Reshaping a minibinder against a Bacillus DUF1433 protein

A leucine stood out at the binding site on this target, a DUF1433 domain-containing protein from Bacillus. It sat on a strand, offering a hydrophobic side chain amid many charged and polar neighbors. The binder was an 88-residue miniprotein.

Target sequence: MKLESDKKERVKDKEQFLVIEAREHMEQYIKEGYKSIEQIDFSSEYDIDPTGGVEVRGYLNNDRDKKFSGIYDPTNKKIGVALVDAKEK

Starting binder: DLSLRLNFPFFSDKFVLLAKMIKKMKLKEMASFKLKDGGRIDIYPNATDENGKKVLALNVTYRDENGKKRRELYVDSKDEVEIYDLTQ

The two are predicted to dock like this:
């Protein structure tokens, strides 16, 4: 019982680390690649794809109409897909 | 000023994931993007299926891993994305 609870807790911790990692990479990706980014706010929502990719979402510059979404590839440590409502540098 | 970037080969599921991402963003207007391989993606957030139902559609032209030119239509209406291979 305690060992099974510890295993479930470790799985939750791993997923949480992946989401944090995805958000950090996505934030860096947006700041480096897009113009006029002053604020990045992540939604609490995320999705783990069957392929292992981590989808994170959010809003830019305190504007709920300026959205972004990205899929982070934790194996290659890269943003694999990005949709960002901002102009590229 | 919506921007799209794809980094192959990470995106191996043809574009199903992209369609789901776009649907979650609730994009209101059509958008078009050129791909690095010379292909393109056209996004129709307010398309209509054969029954008159409003759907999200992606018209994708791309080169597969063998260099073959592919044309596919992705339609996201409910719980699944339907794929129509229009390659000639």
């Amino acid at each position: 019982m305690k060992l099974e609870s510890d295993k479930k807790e470790r799985v939750k911790d791993k997923e949480q680390f992946l989401v944090i990692e995805a958000r950090e990479h996505m934030e860096q990706y947006i700041k480096e690649g897009y113009k006029s980014i002053e604020q990045i706010d992540f939604s609490s929502e995320y999705d783990i794809d069957p392929t292992g990719g981590v989808e994170v979402r959010g809003y830019l510059n305190n504007d709920r109409d300026k959205k972004f979404s990205g899929i982070y590839d934790p194996t290659n440590k890269k943003i694999g897909v990005a949709l960002v409502d901002a102009k590229e540098k | 000023d919506l921007s799209l970037r794809l980094n192959f080969p990470f995106f191996s599921d043809k574009f199903v994931l992209l369609a789901k991402m776009i649907k979650k963003m609730k994009l209101k207007e059509m958008a078009s993007f050129k791909l690095k391989d010379g292909g393109r993606i056209d996004i129709y957030p307010n398309a209509t299926d054969e029954n008159g139902k409003k759907v999200l559609a992606l018209n994708v032209t791309y080169r597969d891993e063998n260099g073959k030119k592919r044309r596919e239509l992705y339609v996201d209406s409910k719980d699944e994305v339907e794929i129509y291979d229009l390659t000639q």

Nothing was measured experimentally; all structures and binding effects were computational predictions.

That leucine was the target's Leu83. The binder's first strand paired with the target's backbone from Gly80 to Ala86, while its first helix lay across the neighboring sheet. Each variant carried one swap and was compared with the incumbent, the best design so far.

The first swap, p.Leu4Ile, changed a binder strand residue resting on the target's Leu83. For this variant, predicted affinity declined sharply, and no reliable binding pose emerged. Isoleucine is as hydrophobic as leucine but branches nearer the backbone, so shape probably mattered here.

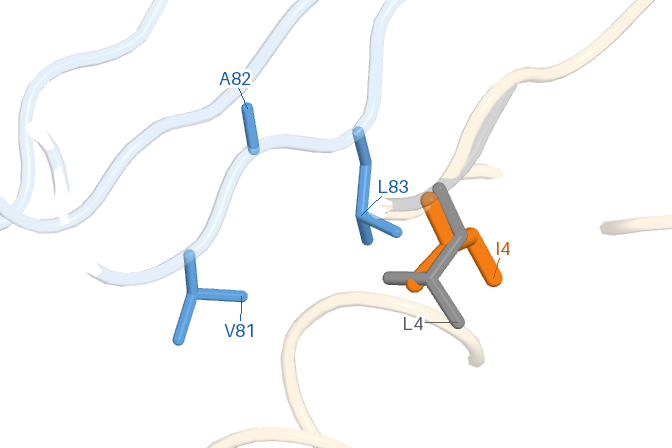
The p.Leu4Ile swap beside target Val81, Ala82 and Leu83, with the old side chain gray, the new one orange and target residues blue. Only one of the repeated predictions is pictured each time, with dashes for its possible hydrogen bonds; the discussion ignores those that don't recur across predictions.

Next, p.Lys14Asn altered a position in the binder's first helix that had no lasting contact with the target. The short version: likely better binding, and a new incumbent. Asn14 made no steady contact either, but binder Phe8 reached target Val81 and binder Ser3 gained a hydrogen bond to target Val84's backbone, while binder Ile22 left target Leu83. The benefit was presumably indirect.

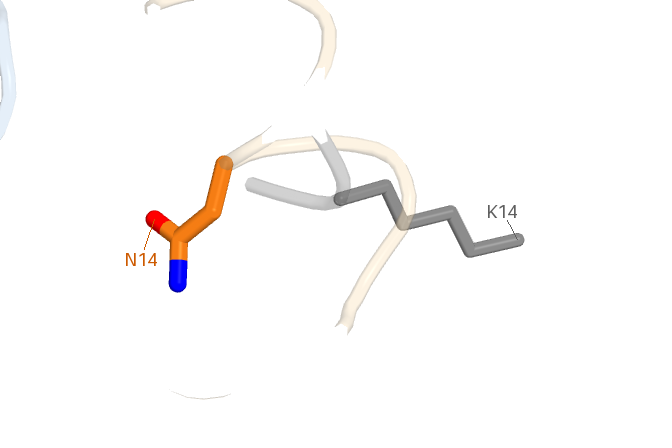
The p.Lys14Asn swap, with no target residue near enough to draw.

The p.Ser3Ile swap replaced a strand serine that hydrogen-bonded to the target's Tyr34 and Val84 backbone and touched its Glu88. Here is what it did in the model: it lowered affinity greatly, leaving no trustworthy pose. Isoleucine lacks a hydroxyl and adds bulk, and either could have upset this polar spot.

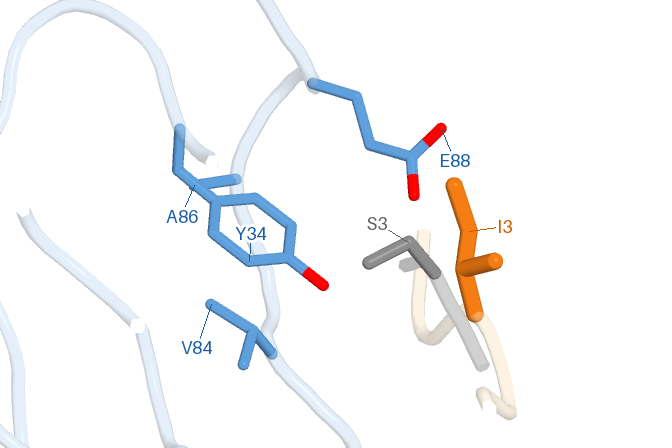
The p.Ser3Ile swap with target Tyr34, Val84, Ala86 and Glu88.

In p.Leu2Arg, the binder exchanged a loop leucine lying against the target's Leu83 and Asp85. Predicted binding went far down, and the complex could not be placed with confidence. Arginine might have paired with the aspartate, but hydrophobic cover for Leu83 apparently counted for more.

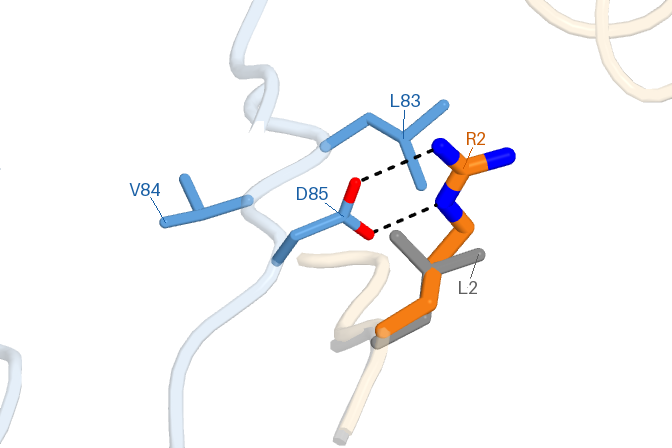
The p.Leu2Arg swap with target Leu83, Val84 and Asp85.

The p.Met21Leu swap changed a helix residue spread over the target's Glu55, Ser69, Gly70, Ile71, Val81 and Leu83. Following it, the target was expected to be bound far worse than by the incumbent. No dependable pose remained. A glycine leaves a hollow in a sheet, which flexible methionine may have filled better than shorter, forked leucine.

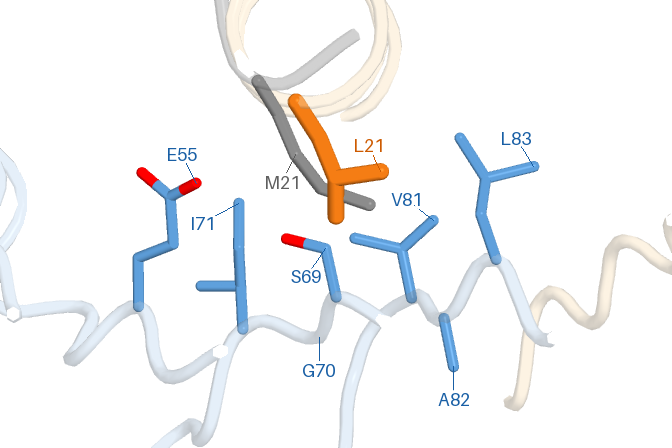
The p.Met21Leu swap over target Ser69, Gly70, Ile71, Val81 and Leu83.

With p.Leu2Ala, the binder's leucine against target Leu83 and Asp85 shrank to a methyl group. In silico, affinity fell steeply and the pose became uncertain. As with arginine, the likely cost was the loss of leucine's hydrophobic surface.

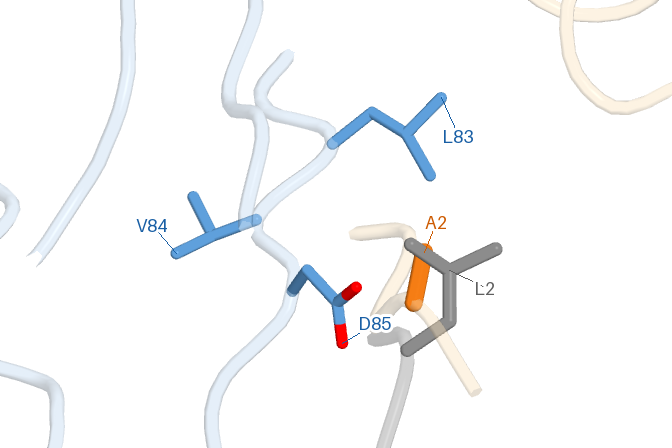
The p.Leu2Ala swap with target Leu83, Val84 and Asp85.

The p.Arg5Leu swap replaced a strand arginine that formed a salt bridge with the target's Glu88, lay against its Tyr29 and Tyr34, and hydrogen-bonded to Tyr29 and the backbones of Gly33 and Ala82. For this variant, computed affinity declined heavily, with no credible pose. Leucine could still pair through its backbone, so the missing charge, reach and side-chain hydrogen bonds were the probable cause.

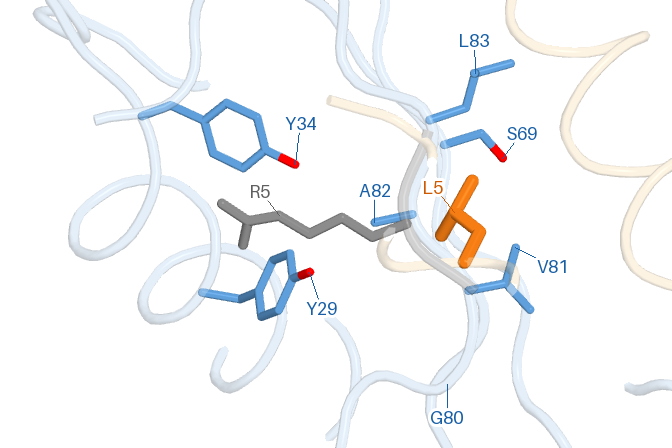
The p.Arg5Leu variant laid onto the earlier design's pose, with target Tyr29, Tyr34 and Ala82.

The p.Ser3Arg swap returned to the binder's serine beside target Tyr34, Val84 and Glu88. In short, binding was predicted to be much worse, and the model settled on no clear pose. Since both a hydrophobic and a charged replacement had fared badly, the position seemed to need serine's small size or its hydroxyl.

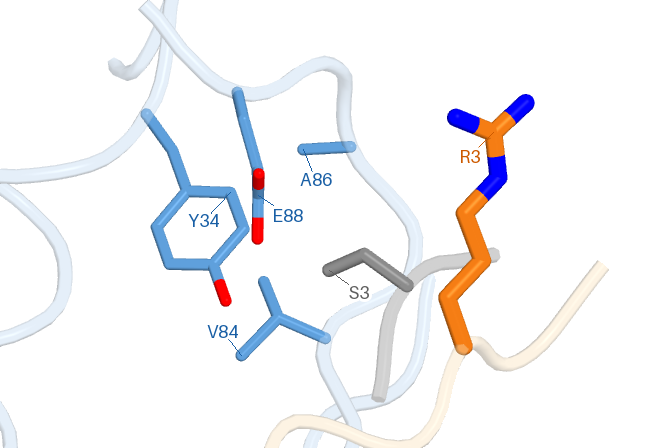
The p.Ser3Arg swap with target Tyr34, Val84, Ala86 and Glu88.

At the binder's N-terminus, p.Asp1Gln changed a residue that paired with the backbone of target Ala86 and touched target Lys87. The swap raised predicted affinity, and this variant, which kept Asn14, became the incumbent. Gln1 retained those contacts and added a backbone hydrogen bond to target Asp85. Removing a negative charge near the target's Asp85 and Glu88 may have helped.

Elsewhere, binder Phe33 met target Leu83, and binder Ser3 and Asn7 bonded to the backbones of target Ala86 and Ile79, respectively. Binder Ser3 gave up its Tyr34 bond and its extra bond to Val84, and binder Arg5 its Tyr29 bond, so those appeared dispensable.

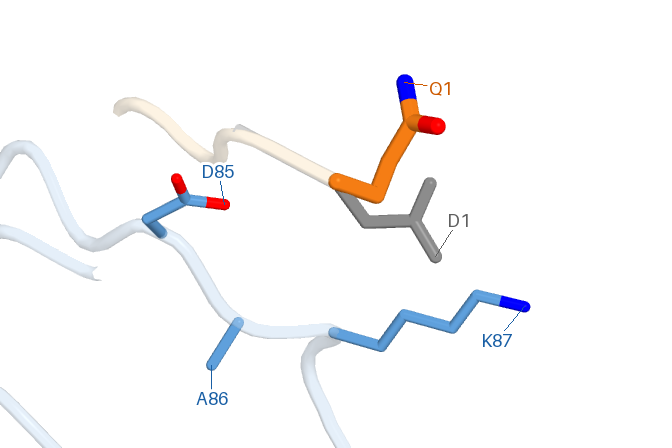
The p.Asp1Gln swap with target Asp85, Ala86 and Lys87.

The p.Lys26Gly swap removed a binder loop side chain that only grazed the target's Lys67. Modelled binding dropped a long way. Gly26 made no steady contact, and binder Phe33 left target Leu83, although binder Met21 reached it and binder Leu2 met target Val84. Glycine may have loosened the loop following the helix.

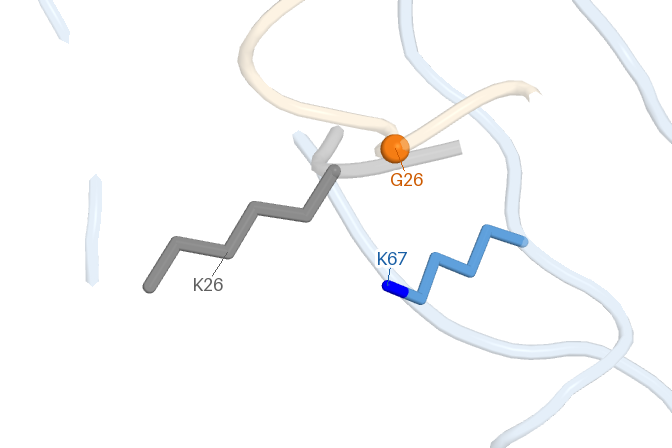
The p.Lys26Gly swap near target Lys67.

The p.Asp13Lys swap reversed a charge in the binder's first helix, at a position with no stable target contact. Afterward, the target was predicted to be bound far less well than by the incumbent. Lys13 brushed target Thr51, and binder Phe10 met target Ile71, Asp73 and Gly80, but binder Phe8 and Phe33 lost target Val81 and Leu83. Aspartate often stabilizes the start of a helix, so its removal may have shifted the fold.

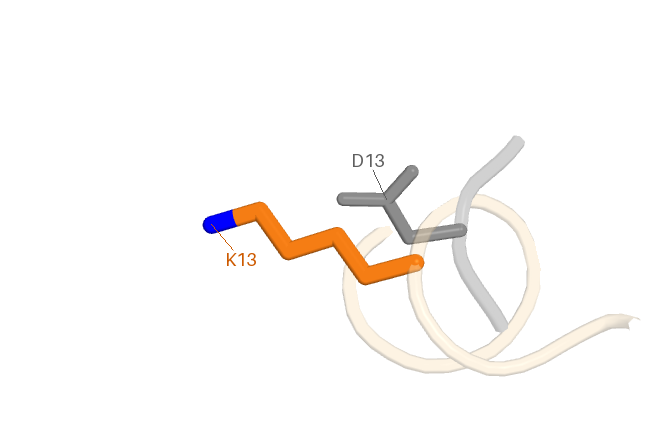
The p.Asp13Lys swap, with the old binder laid onto the new pose and no target residue near enough to draw.

In the same helix, p.Val16Pro changed another residue without a steady hold on the target. In silico, it lowered affinity substantially. Pro16 stayed clear of the target, and binder Phe10 made the same new contacts, while binder Phe8 lost target Val81 and the bonds to the target's Ala86 and Ile79 backbones disappeared. Proline cannot donate a backbone hydrogen bond and probably distorted the helix.

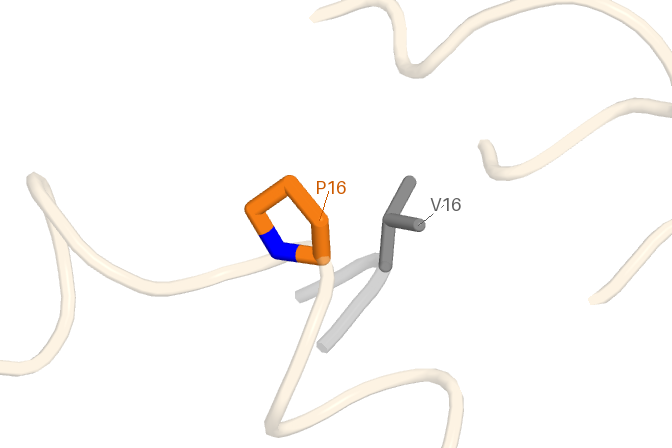
The p.Val16Pro swap, with no target residue within drawing range.

The p.Ala31Phe swap enlarged a residue on the binder's second strand that had no regular target contact. For this variant, predicted affinity declined, though less drastically. Phe31 found no partner on the target, and binder Met21 replaced Phe33 against target Leu83. The ring may have crowded the binder's own packing.

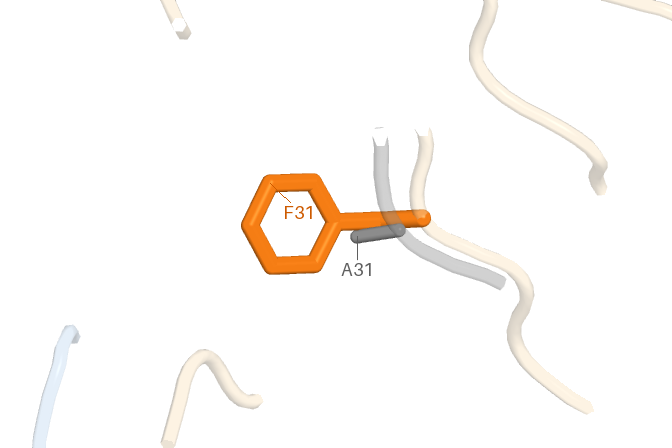
The p.Ala31Phe swap, with no target residue nearby to draw.

Back on the first strand, p.Leu6Val shortened a binder side chain resting on target Val81. The short version: likely far worse binding. Val6 merely skimmed target Gly80, binder Ser3 lost its bond to target Ala86, and binder Met21 again replaced Phe33 at target Leu83. Valine was apparently too short to reach Val81.

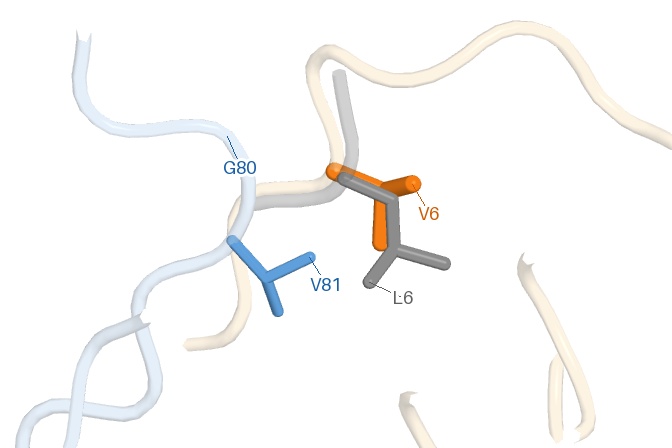
The p.Leu6Val swap with target Gly80 and Val81.

The p.Lys34Ile swap put a hydrophobic residue on the binder's second strand, where lysine had no persistent target contact. It lowered computed affinity severely. Ile34 did not engage the target, and neighboring Phe33 yielded target Leu83 to binder Met21. That same shift had accompanied a milder loss, so the contacts did not explain the size of this one.

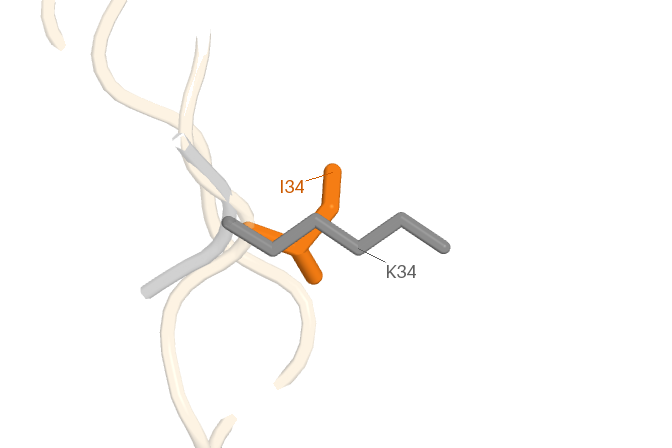
The p.Lys34Ile swap, with no target residue close enough to show.

The p.Met21Ala swap trimmed the binder's methionine lying over target Glu55, Ser69, Gly70, Ile71 and Val81. Predicted binding went down sharply, without a convincing pose. Together with the leucine result, this suggested that the patch needed methionine's long, unbranched chain.

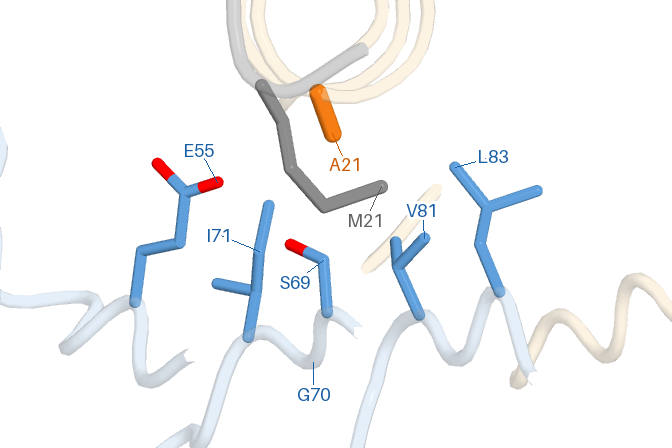
The p.Met21Ala swap over target Glu55, Ser69, Gly70, Ile71 and Val81.

The p.Ser12Ala swap removed a hydroxyl early in the binder's first helix, where there was no steady target contact. The target was then expected to be bound much more weakly than by the incumbent. Ala12 made no lasting contact either. Binder Ser3 traded its bond to target Ala86 for one to Glu88, and binder Phe10 met target Ile71 and Asp73. Binder Phe8 lost target Val81, and binder Met25 its bond to target Lys67. The serine may have capped the helix, steadying the preceding loop.

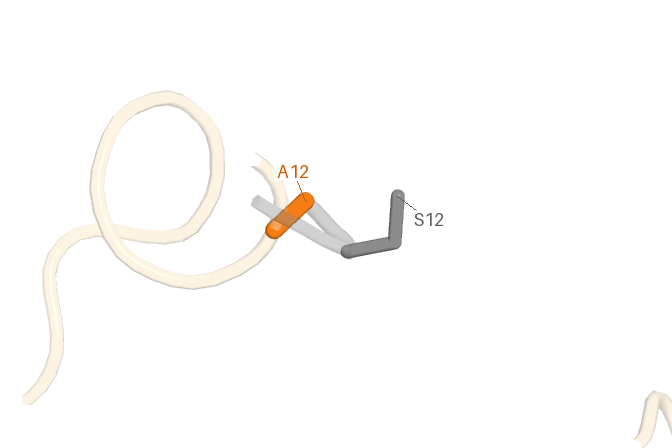
The p.Ser12Ala swap, with the old binder laid onto the new pose and no target residue in range.

With p.Leu2Gly, the binder's side chain against target Leu83 and Asp85 was removed entirely. In silico, affinity plunged and no reliable pose was found. Glycine, like alanine and arginine, presumably failed to supply leucine's hydrophobic cover.

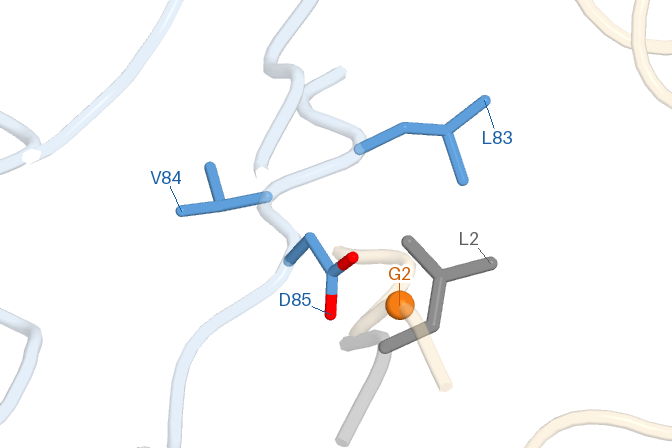
The p.Leu2Gly swap with target Leu83, Val84 and Asp85.

The p.Met25Leu swap changed a binder helix residue that lay along target Lys67, Phe68, Ser69 and Leu83 and made a backbone hydrogen bond to Lys67. For this variant, predicted affinity declined greatly, and the pose was left in doubt. As at position 21, leucine probably lacked the reach and flexibility to follow the sheet.

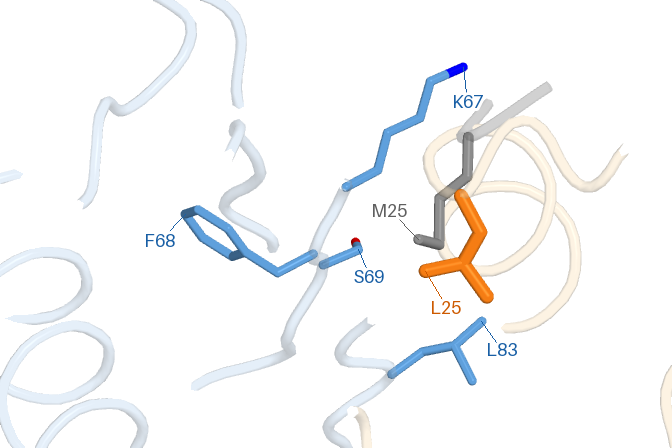
The p.Met25Leu variant laid onto the earlier design's pose, with target Lys67, Phe68, Ser69 and Leu83.

The overall best design was p.Asp1Gln/p.Lys14Asn. It was predicted to bind far better than the start, with a confidently modelled interface.

Final binder: QLSLRLNFPFFSDNFVLLAKMIKKMKLKEMASFKLKDGGRIDIYPNATDENGKKVLALNVTYRDENGKKRRELYVDSKDEVEIYDLTQ

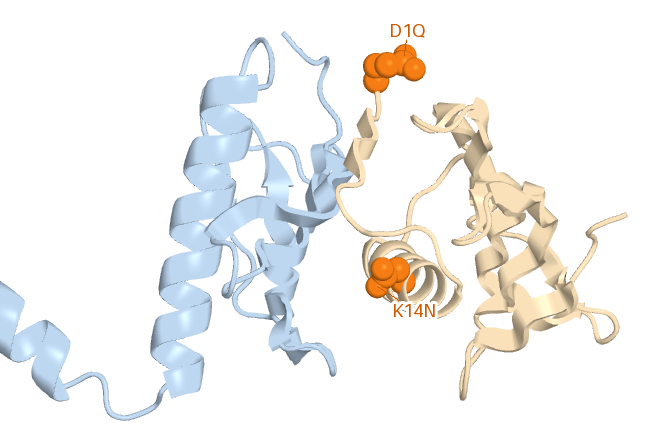
The final complex, with the target pale blue, the binder pale orange and the side chains changed by p.Asp1Gln/p.Lys14Asn as orange spheres.

For this target, the predictions favored a binder strand paired along its Gly80 to Ala86, with hydrophobic cover for its Val81 and Leu83. On the binder, that meant leucines at 2, 4 and 6, supported by Phe8, Ile22 and Phe33, and long, flexible methionines at 21 and 25. The polar contacts favored a small serine at binder position 3, an arginine at 5 for target Glu88, and neutral glutamine over aspartate at 1. Binder Lys24 formed salt bridges with target Asp47 and Glu55 but was never varied.

The predictions argued against shortening or rebranching the hydrophobic side chains tested, enlarging Ser3, or placing proline within the helix. They also discouraged treating binder positions with little or no target contact as free: asparagine was favored at 14, but swaps at 12, 13, 16, 26, 31 and 34 all weakened predicted binding.